Q: What is the target, and what is its binding site like?

A: It is Kv channel-interacting protein 4 from Apocrita. The site is a broad, mostly helical surface of hydrophobic residues interspersed with charged ones.

Q: The target sequence is: MQDDEKQPPYIFPERLSSLTCQTGFSKDEIRKLYRAFKQHCPRGAVTTNDLKPAYAKLFPLGDPAKYTQIVFNTFDKDRDGIVSFGDLLTEISLIANGDVDEKLSWIFRFYDLNGDGYITRKEMLVIISAIYEMLHNGQTIQRMVNRHVDKVFEKMDVDKDGVISQEEFMNSCKNVQ

The starting 76-residue minibinder is: MSRLERRRRRAQELFRRFLRVEKNEEKKEELMEEVKEEIKEVSDFRKLDSPEEIAHNVALFFFYNLIYIFLLLDSN

This is the structural model for those sequences.
């Protein structure tokens, strides 16, 4: 069991080449990220408890716990509560290098909290409320939140079945400009 | 003012403007362009030195994309 942060950062050469191919990051960039990763996550995996302090530093006047969990869930595709370094790099490379379809698909997964392929009005309200809690010391301006969610559903829910499918989401976001 | 504090104040400013923007298409377009520039900035991981900076960029990526998508749809 490795629990000493003083160990030299090391990644096997063949895995490094595979990651450069998969992610588009250079070998030096991956080594730098891995060194930082090992310093903060010595078990080799990220948990929600690793993210919460970072988000609390970014927004210290509120409660980022719900937002942190929602963000973590987009990385934790297996829902096992952990994210490996390779998975982290893969998702970060989508942010940095992905095309419109890849980025929008990833953003859709952020909204689709239970992973069933549909965004509900309730899921949107949960996400916006989590942002309010993070920014405003837990206070929620419910009227303004409801107004924005209603406008989005009015535009995206084309067949008016009460949910937004991934196809509706992608078409709505791509057909503007 | 620190880089962290500037990022926080910028995020709070843009979110507040988003909540209050209505019916003024010129202000919506200005806000959309400012948010789009923030998305480009937080999508750049090339010079990041720490896991905290990476985590901040990820959080702000989703945050600004939420604002942008709502504005994009509201202007149609």
């Amino acid at each position: 069991m490795q629990d000493d942060e003083k160990q030299p950062p090391y990644i096997f050469p063949e895995r490094l080449s595979s990651l450069t191919c998969q992610t588009g990051f250079s070998k030096d960039e991956i080594r730098k990220l891995y060194r930082a990763f090992k310093q903060h996550c010595p078990r080799g995996a990220v948990t929600t408890n690793d993210l919460k302090p970072a988000y609390a530093k970014l927004f210290p006047l509120g409660d980022p716990a719900k937002y942190t969990q929602i963000v973590f869930n987009t990385f934790d595709k297996d829902r096992d509560g952990i994210v490996s370094f390779g998975d982290l790099l893969t998702e970060i490379s989508l942010i940095a290098n992905g095309d419109v379809d890849e980025k929008l698909s990833w953003i859709f997964r952020f909204y689709d909290l239970n992973g069933d392929g549909y965004i509900t009005r309730k899921e949107m309200l949960v996400i916006i409320s989590a942002i309010y809690e993070m920014l405003h010391n837990g206070q929620t301006i419910q009227r303004m939140v409801n107004r924005h969610v209603d406008k989005v559903f009015e535009k995206m829910d084309v067949d008016k079945d009460g949910v937004i499918s991934q196809e509706e989401f992608m078409n709505s976001c791509k057909n503007v400009q | 003012m620190s880089r962290l504090e500037r990022r926080r104040r910028r995020a709070q400013e843009l979110f507040r403007r988003f909540l209050r923007v209505e019916k003024n298409e010129e202000k919506k377009e200005e806000l959309m362009e400012e948010v789009k520039e923030e998305i480009k900035e937080v999508s750049d991981f090339r010079k990041l030195d720490s896991p905290e900076e990476i985590a901040h960029n990820v959080a702000l990526f989703f945050f600004y994309n939420l604002i942008y998508i709502f504005l994009l749809l509201d202007s149609n």

How certain are the structures and outcomes?

A: All come from computer models, and none has been checked by experiment. Each round mutates the incumbent, the best binder so far, and is judged against it.

Q: What do Asp49Glu and Phe62His do?

A: They are predicted to weaken binding greatly. Asp49 originally forms a salt bridge with target Lys32, while Phe62 nestles among target Val71, Thr74, Trp106 and Phe110. Polar histidine may suit that pocket poorly, but the variant cannot be placed reliably.

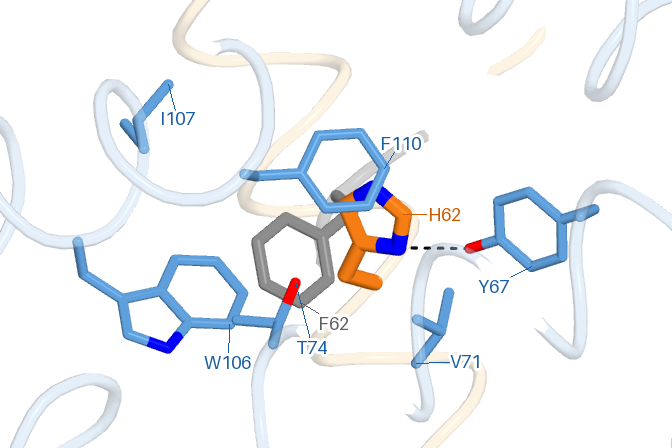
Phe62His near target Val71, Trp106 and Phe110, with the old side chain gray, the new orange and target residues blue. Only one of the repeated predictions is pictured each time, with dashes for its possible hydrogen bonds; only those that persist from model to model count as bonds in the text.

Q: And Leu73Phe with Asp74Ile?

A: This pair is predicted to boost binding and is carried forward. Phe73 keeps leucine's contacts with target Met156 and Ser172 and adds Val152 and Cys173. Ile74 trades a salt bridge with target Lys151 for contact with His148. The added packing may outweigh losing that bridge and another between binder Glu22 and target Arg147.

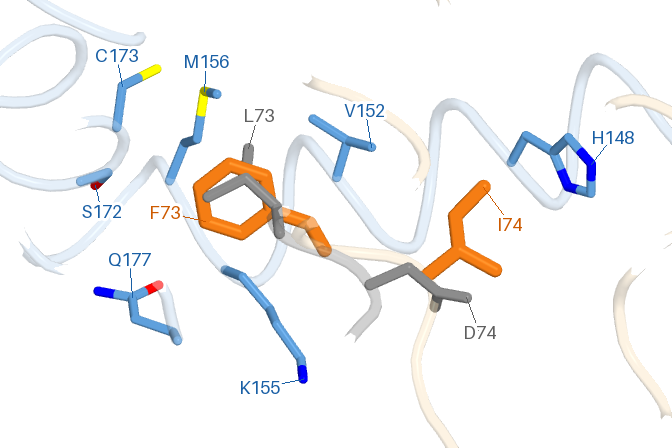
Leu73Phe and Asp74Ile beside target His148, Val152, Met156 and Cys173.

Q: What about Phe62Trp and Ile69Trp?

A: They are predicted to diminish binding sharply. Phe62 already occupies an aromatic pocket, and Ile69 meets target Phe169 and Cys173. Tryptophan may be too bulky at either site, though no dependable arrangement emerges to show this.

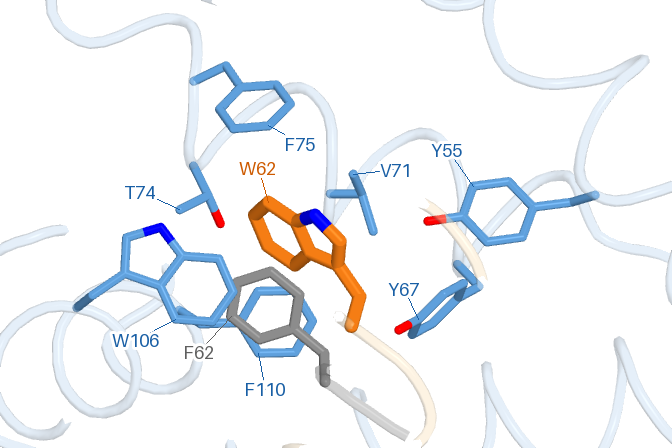
Phe62Trp among target Val71, Phe75, Trp106 and Phe110.

Q: How do Glu22Ile and Phe63Met fare?

A: Predicted binding weakens greatly. Glu22 has no stable partner in the incumbent, whereas Phe63 touches target Ile131 and Leu135. The variant's placement is uncertain, so contacts cannot explain the loss.

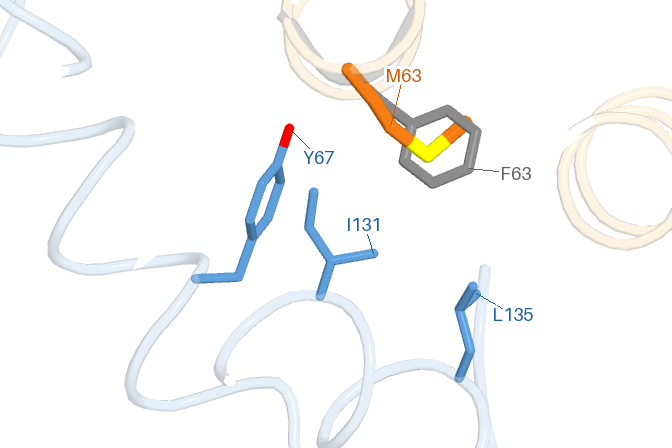
Phe63Met laid onto the earlier pose, near target Tyr67, Ile131 and Leu135.

Q: What happens with Ala55Leu and Phe63Leu?

A: Together they are predicted to strengthen binding, giving a new incumbent. Leu55 adds packing against target Ala54 and Tyr55, plausibly filling space alanine leaves empty. Leu63 keeps target Ile131 but releases Leu135, whose backbone now hydrogen-bonds to binder Gln12. Neither mutation can be credited alone.

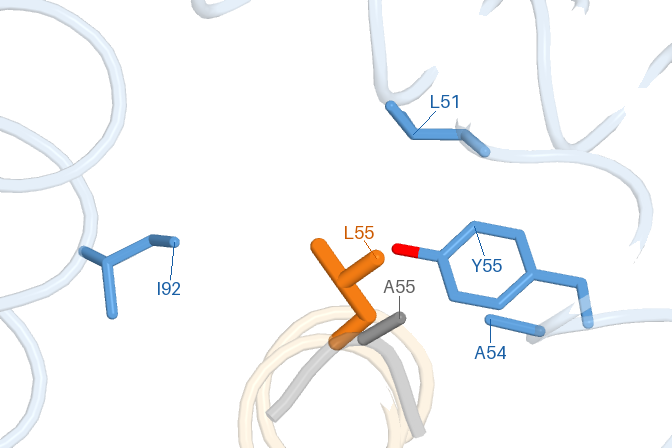
Ala55Leu beside target Leu51, Ala54 and Tyr55.

Q: And Gln12Asp with Leu63Lys?

A: Predicted binding is about unchanged, so the incumbent stays. The binder sits differently: Asp12 leaves target Leu135 for a salt bridge with Lys103, and Lys63 moves from target Ile131 to Ile95. It also approaches target Lys103, where repulsion may offset the new bridge.

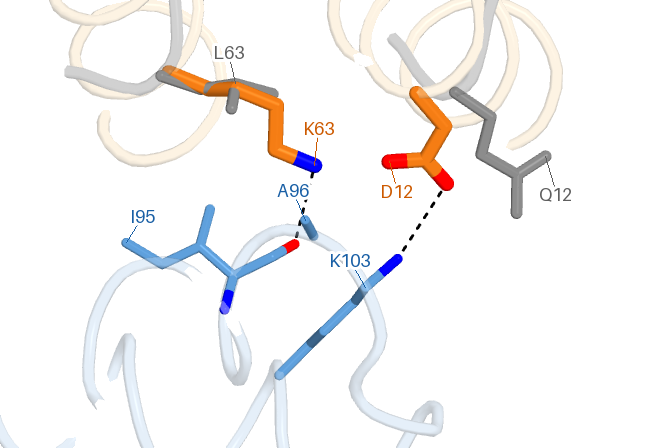
Gln12Asp and Leu63Lys near target Ile95 and Lys103, with the old binder laid onto the new pose.

Q: What does Pro51Phe do?

A: It is predicted to boost binding and joins the incumbent. Proline touches only target Ala36, while the ring also reaches Phe37, His40, Cys41 and Leu88. A large aromatic side chain apparently fills a partly unused pocket beside the binder's third helix.

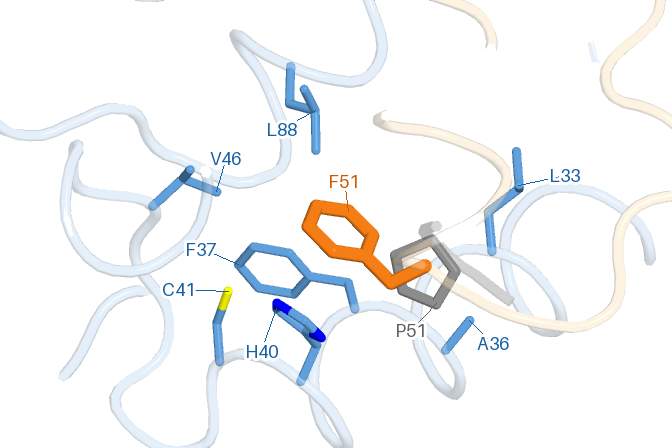
Pro51Phe among target Ala36, Phe37, His40 and Leu88.

Q: How about Ala59Met and Ile74Gln?

A: They leave predicted binding much the same and are not kept. Met59 extends beyond target Tyr55 to lie against Phe59, Tyr67 and Met134. Gln74 stays near target Lys151 and hydrogen-bonds to His148. Extra contacts evidently need not bring a gain.

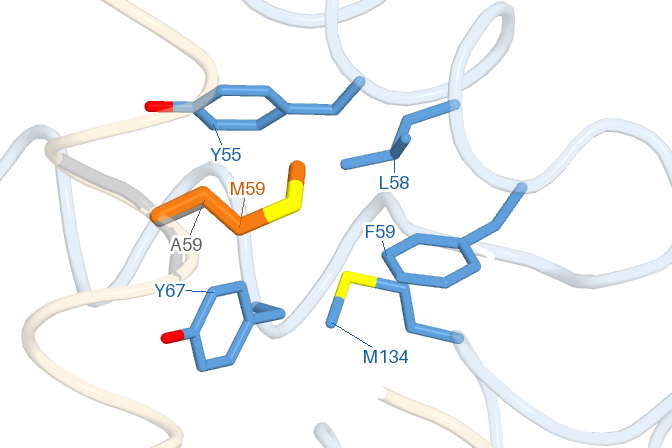
Ala59Met near target Tyr55, Phe59, Tyr67 and Met134.

Q: And Arg8Phe with Ala59Ile?

A: This round is predicted to weaken binding severely. Phe8 cannot make arginine's hydrogen bonds to the backbone of target Lys57 and Leu58, and binder Glu52 loses its salt bridge to that lysine. Ile59 gains neighbors, including target Thr68 and Val71, but its branching may crowd them. Either mutation could be responsible.

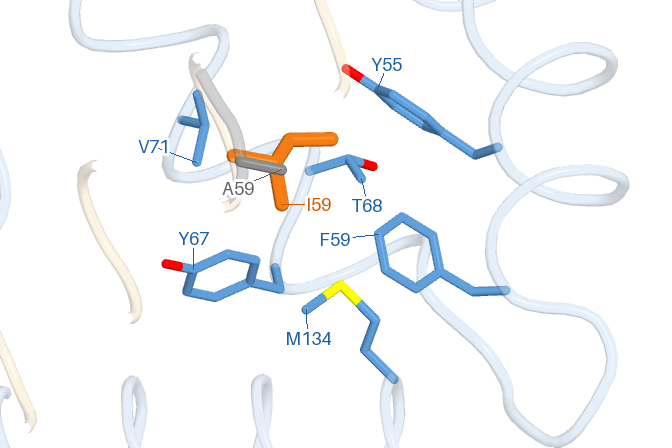
Ala59Ile among target Tyr55, Tyr67, Thr68 and Val71.

Q: What comes of Phe18Lys and Phe45His?

A: Predicted binding holds level, and the incumbent stands. Lys18 preserves contact with target His148. In a binder loop, His45 keeps target Ile95 and exchanges Ile92 for Phe25 and Ala96, perhaps an even trade.

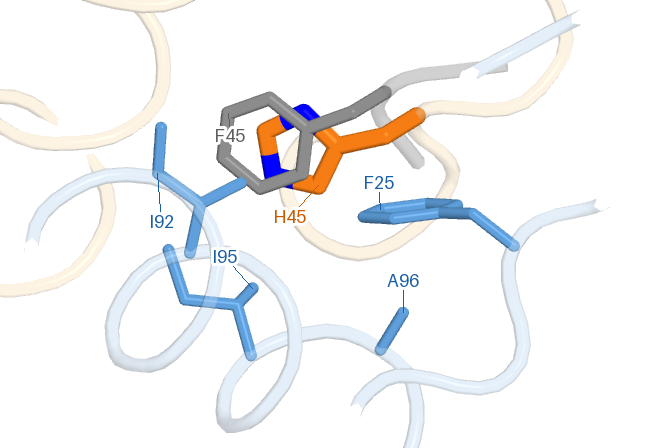
Phe45His beside target Phe25, Ile92, Ile95 and Ala96.

Q: What about Phe62Tyr and Leu66Phe?

A: They are predicted to strengthen binding, and both are adopted. Tyr62 stays in its pocket and adds hydrogen bonds to target Thr74, Glu91 and Trp106. Phe66 retains target Tyr111, Ile128 and Ile131 and adds Ile127. A well-partnered hydroxyl and fuller packing may both help, as may a new salt bridge from binder Arg46 to target Glu29.

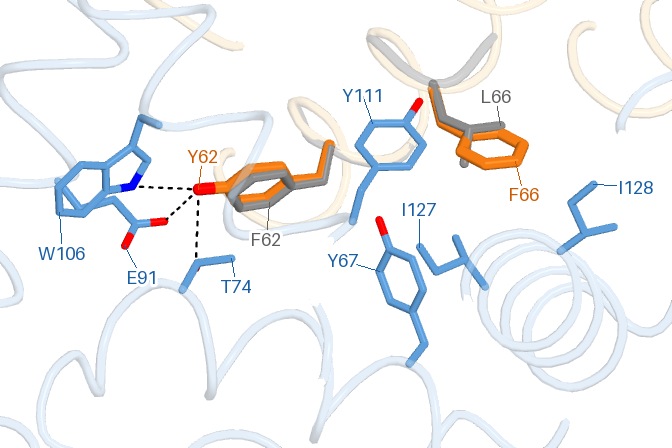
Phe62Tyr and Leu66Phe with target Thr74, Glu91, Trp106 and Ile127.

Q: How do Gln12Glu and Glu52Leu compare?

A: The pair is predicted to diminish binding. Glu12 only grazes target Leu135, losing the backbone hydrogen bond, and Leu52 forfeits the salt bridge to target Lys57. Binder Arg8 loses its hydrogen bonds too, suggesting these polar links matter collectively.

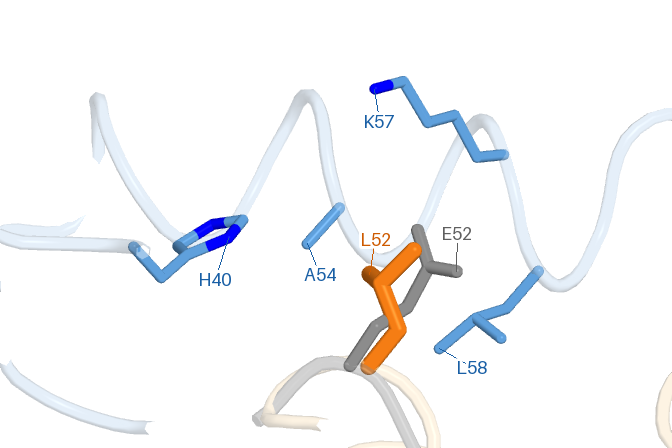
Glu52Leu near target Ala54, Lys57 and Leu58.

Q: And Phe61Trp with Phe66Met?

A: Little changes in predicted binding, so neither is retained. Trp61 adds target Lys103 to its contacts with Ile95 and Ile107, while Met66 gives up target Ile127 and Ile131. The effects may cancel.

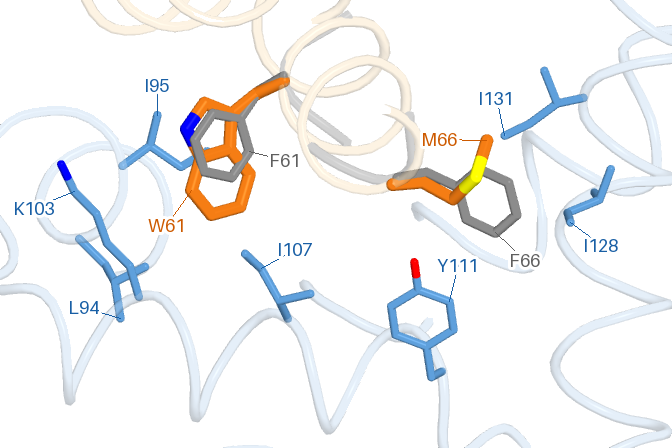
Phe61Trp and Phe66Met near target Lys103, Ile107, Tyr111 and Ile128.

Q: What does Ser43Thr change?

A: It is predicted to leave binding about the same and is set aside. Either side chain rests against target Ile95 from the binder's second helix, so the extra methyl seems to add little.

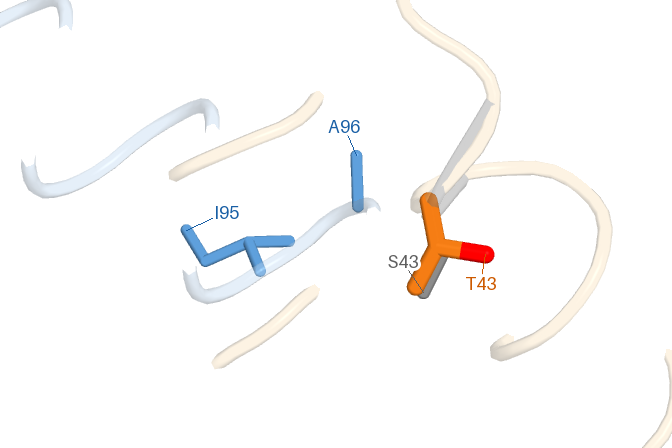
Ser43Thr beside target Ile95 and Ala96.

Q: And His56Leu with Leu63Tyr?

A: These are predicted to diminish binding greatly. Leu56 lacks histidine's hydrogen bond to the backbone of target Ala54. Tyr63 keeps target Ile131 and adds Met134, but binder Gln12 and Phe18 lose hydrogen bonds. The lost bonds may outweigh the added packing.

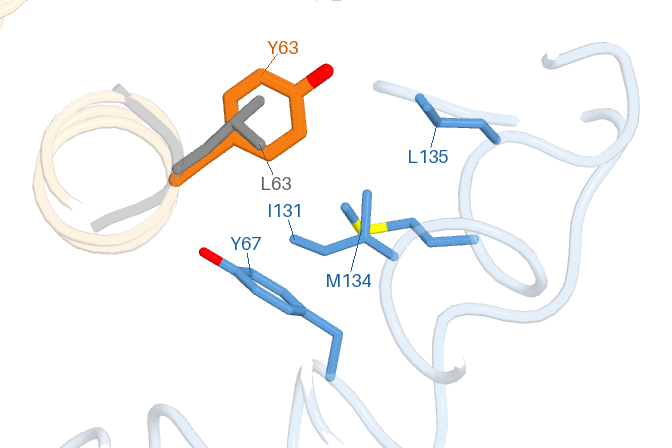
Leu63Tyr near target Tyr67, Ile131 and Met134.

Q: Which design is best overall?

A: The incumbent carrying Pro51Phe, Ala55Leu, Phe62Tyr, Phe63Leu, Leu66Phe, Leu73Phe and Asp74Ile, predicted to bind far better than the start. Its sequence is: MSRLERRRRRAQELFRRFLRVEKNEEKKEELMEEVKEEIKEVSDFRKLDSFEEILHNVALFYLYNFIYIFLLFISN

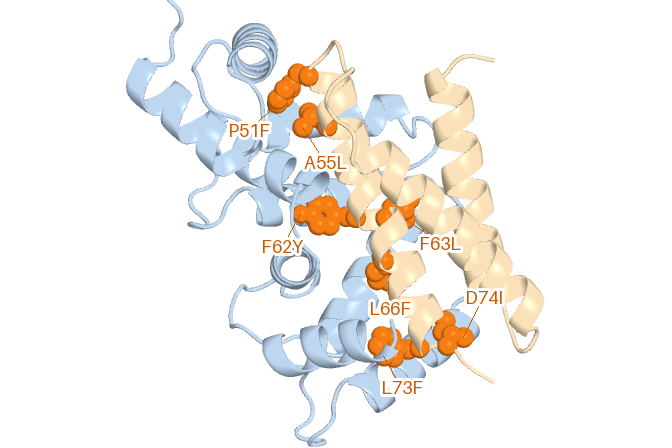
The final complex, with the target pale blue, the binder pale orange and mutated side chains as orange spheres.

Q: What does this target want from a binder?

A: The predictions favor a largely hydrophobic third helix: phenylalanine at binder positions 51, 66 and 73, leucine at 55 and 63, and tyrosine at 62, where its hydroxyl finds partners, with isoleucine just beyond at 74. Only Phe51's benefit is isolated, since the others arrive in pairs. They also favor keeping the polar links of binder Arg8, Gln12, Glu52 and His56, while positions 18, 43 and 45 appear more tolerant.

They disfavor replacing those links with hydrophobic contacts and, on paired evidence alone, histidine or tryptophan at 62, tryptophan at 69, isoleucine at 59, and methionine or tyrosine at 63.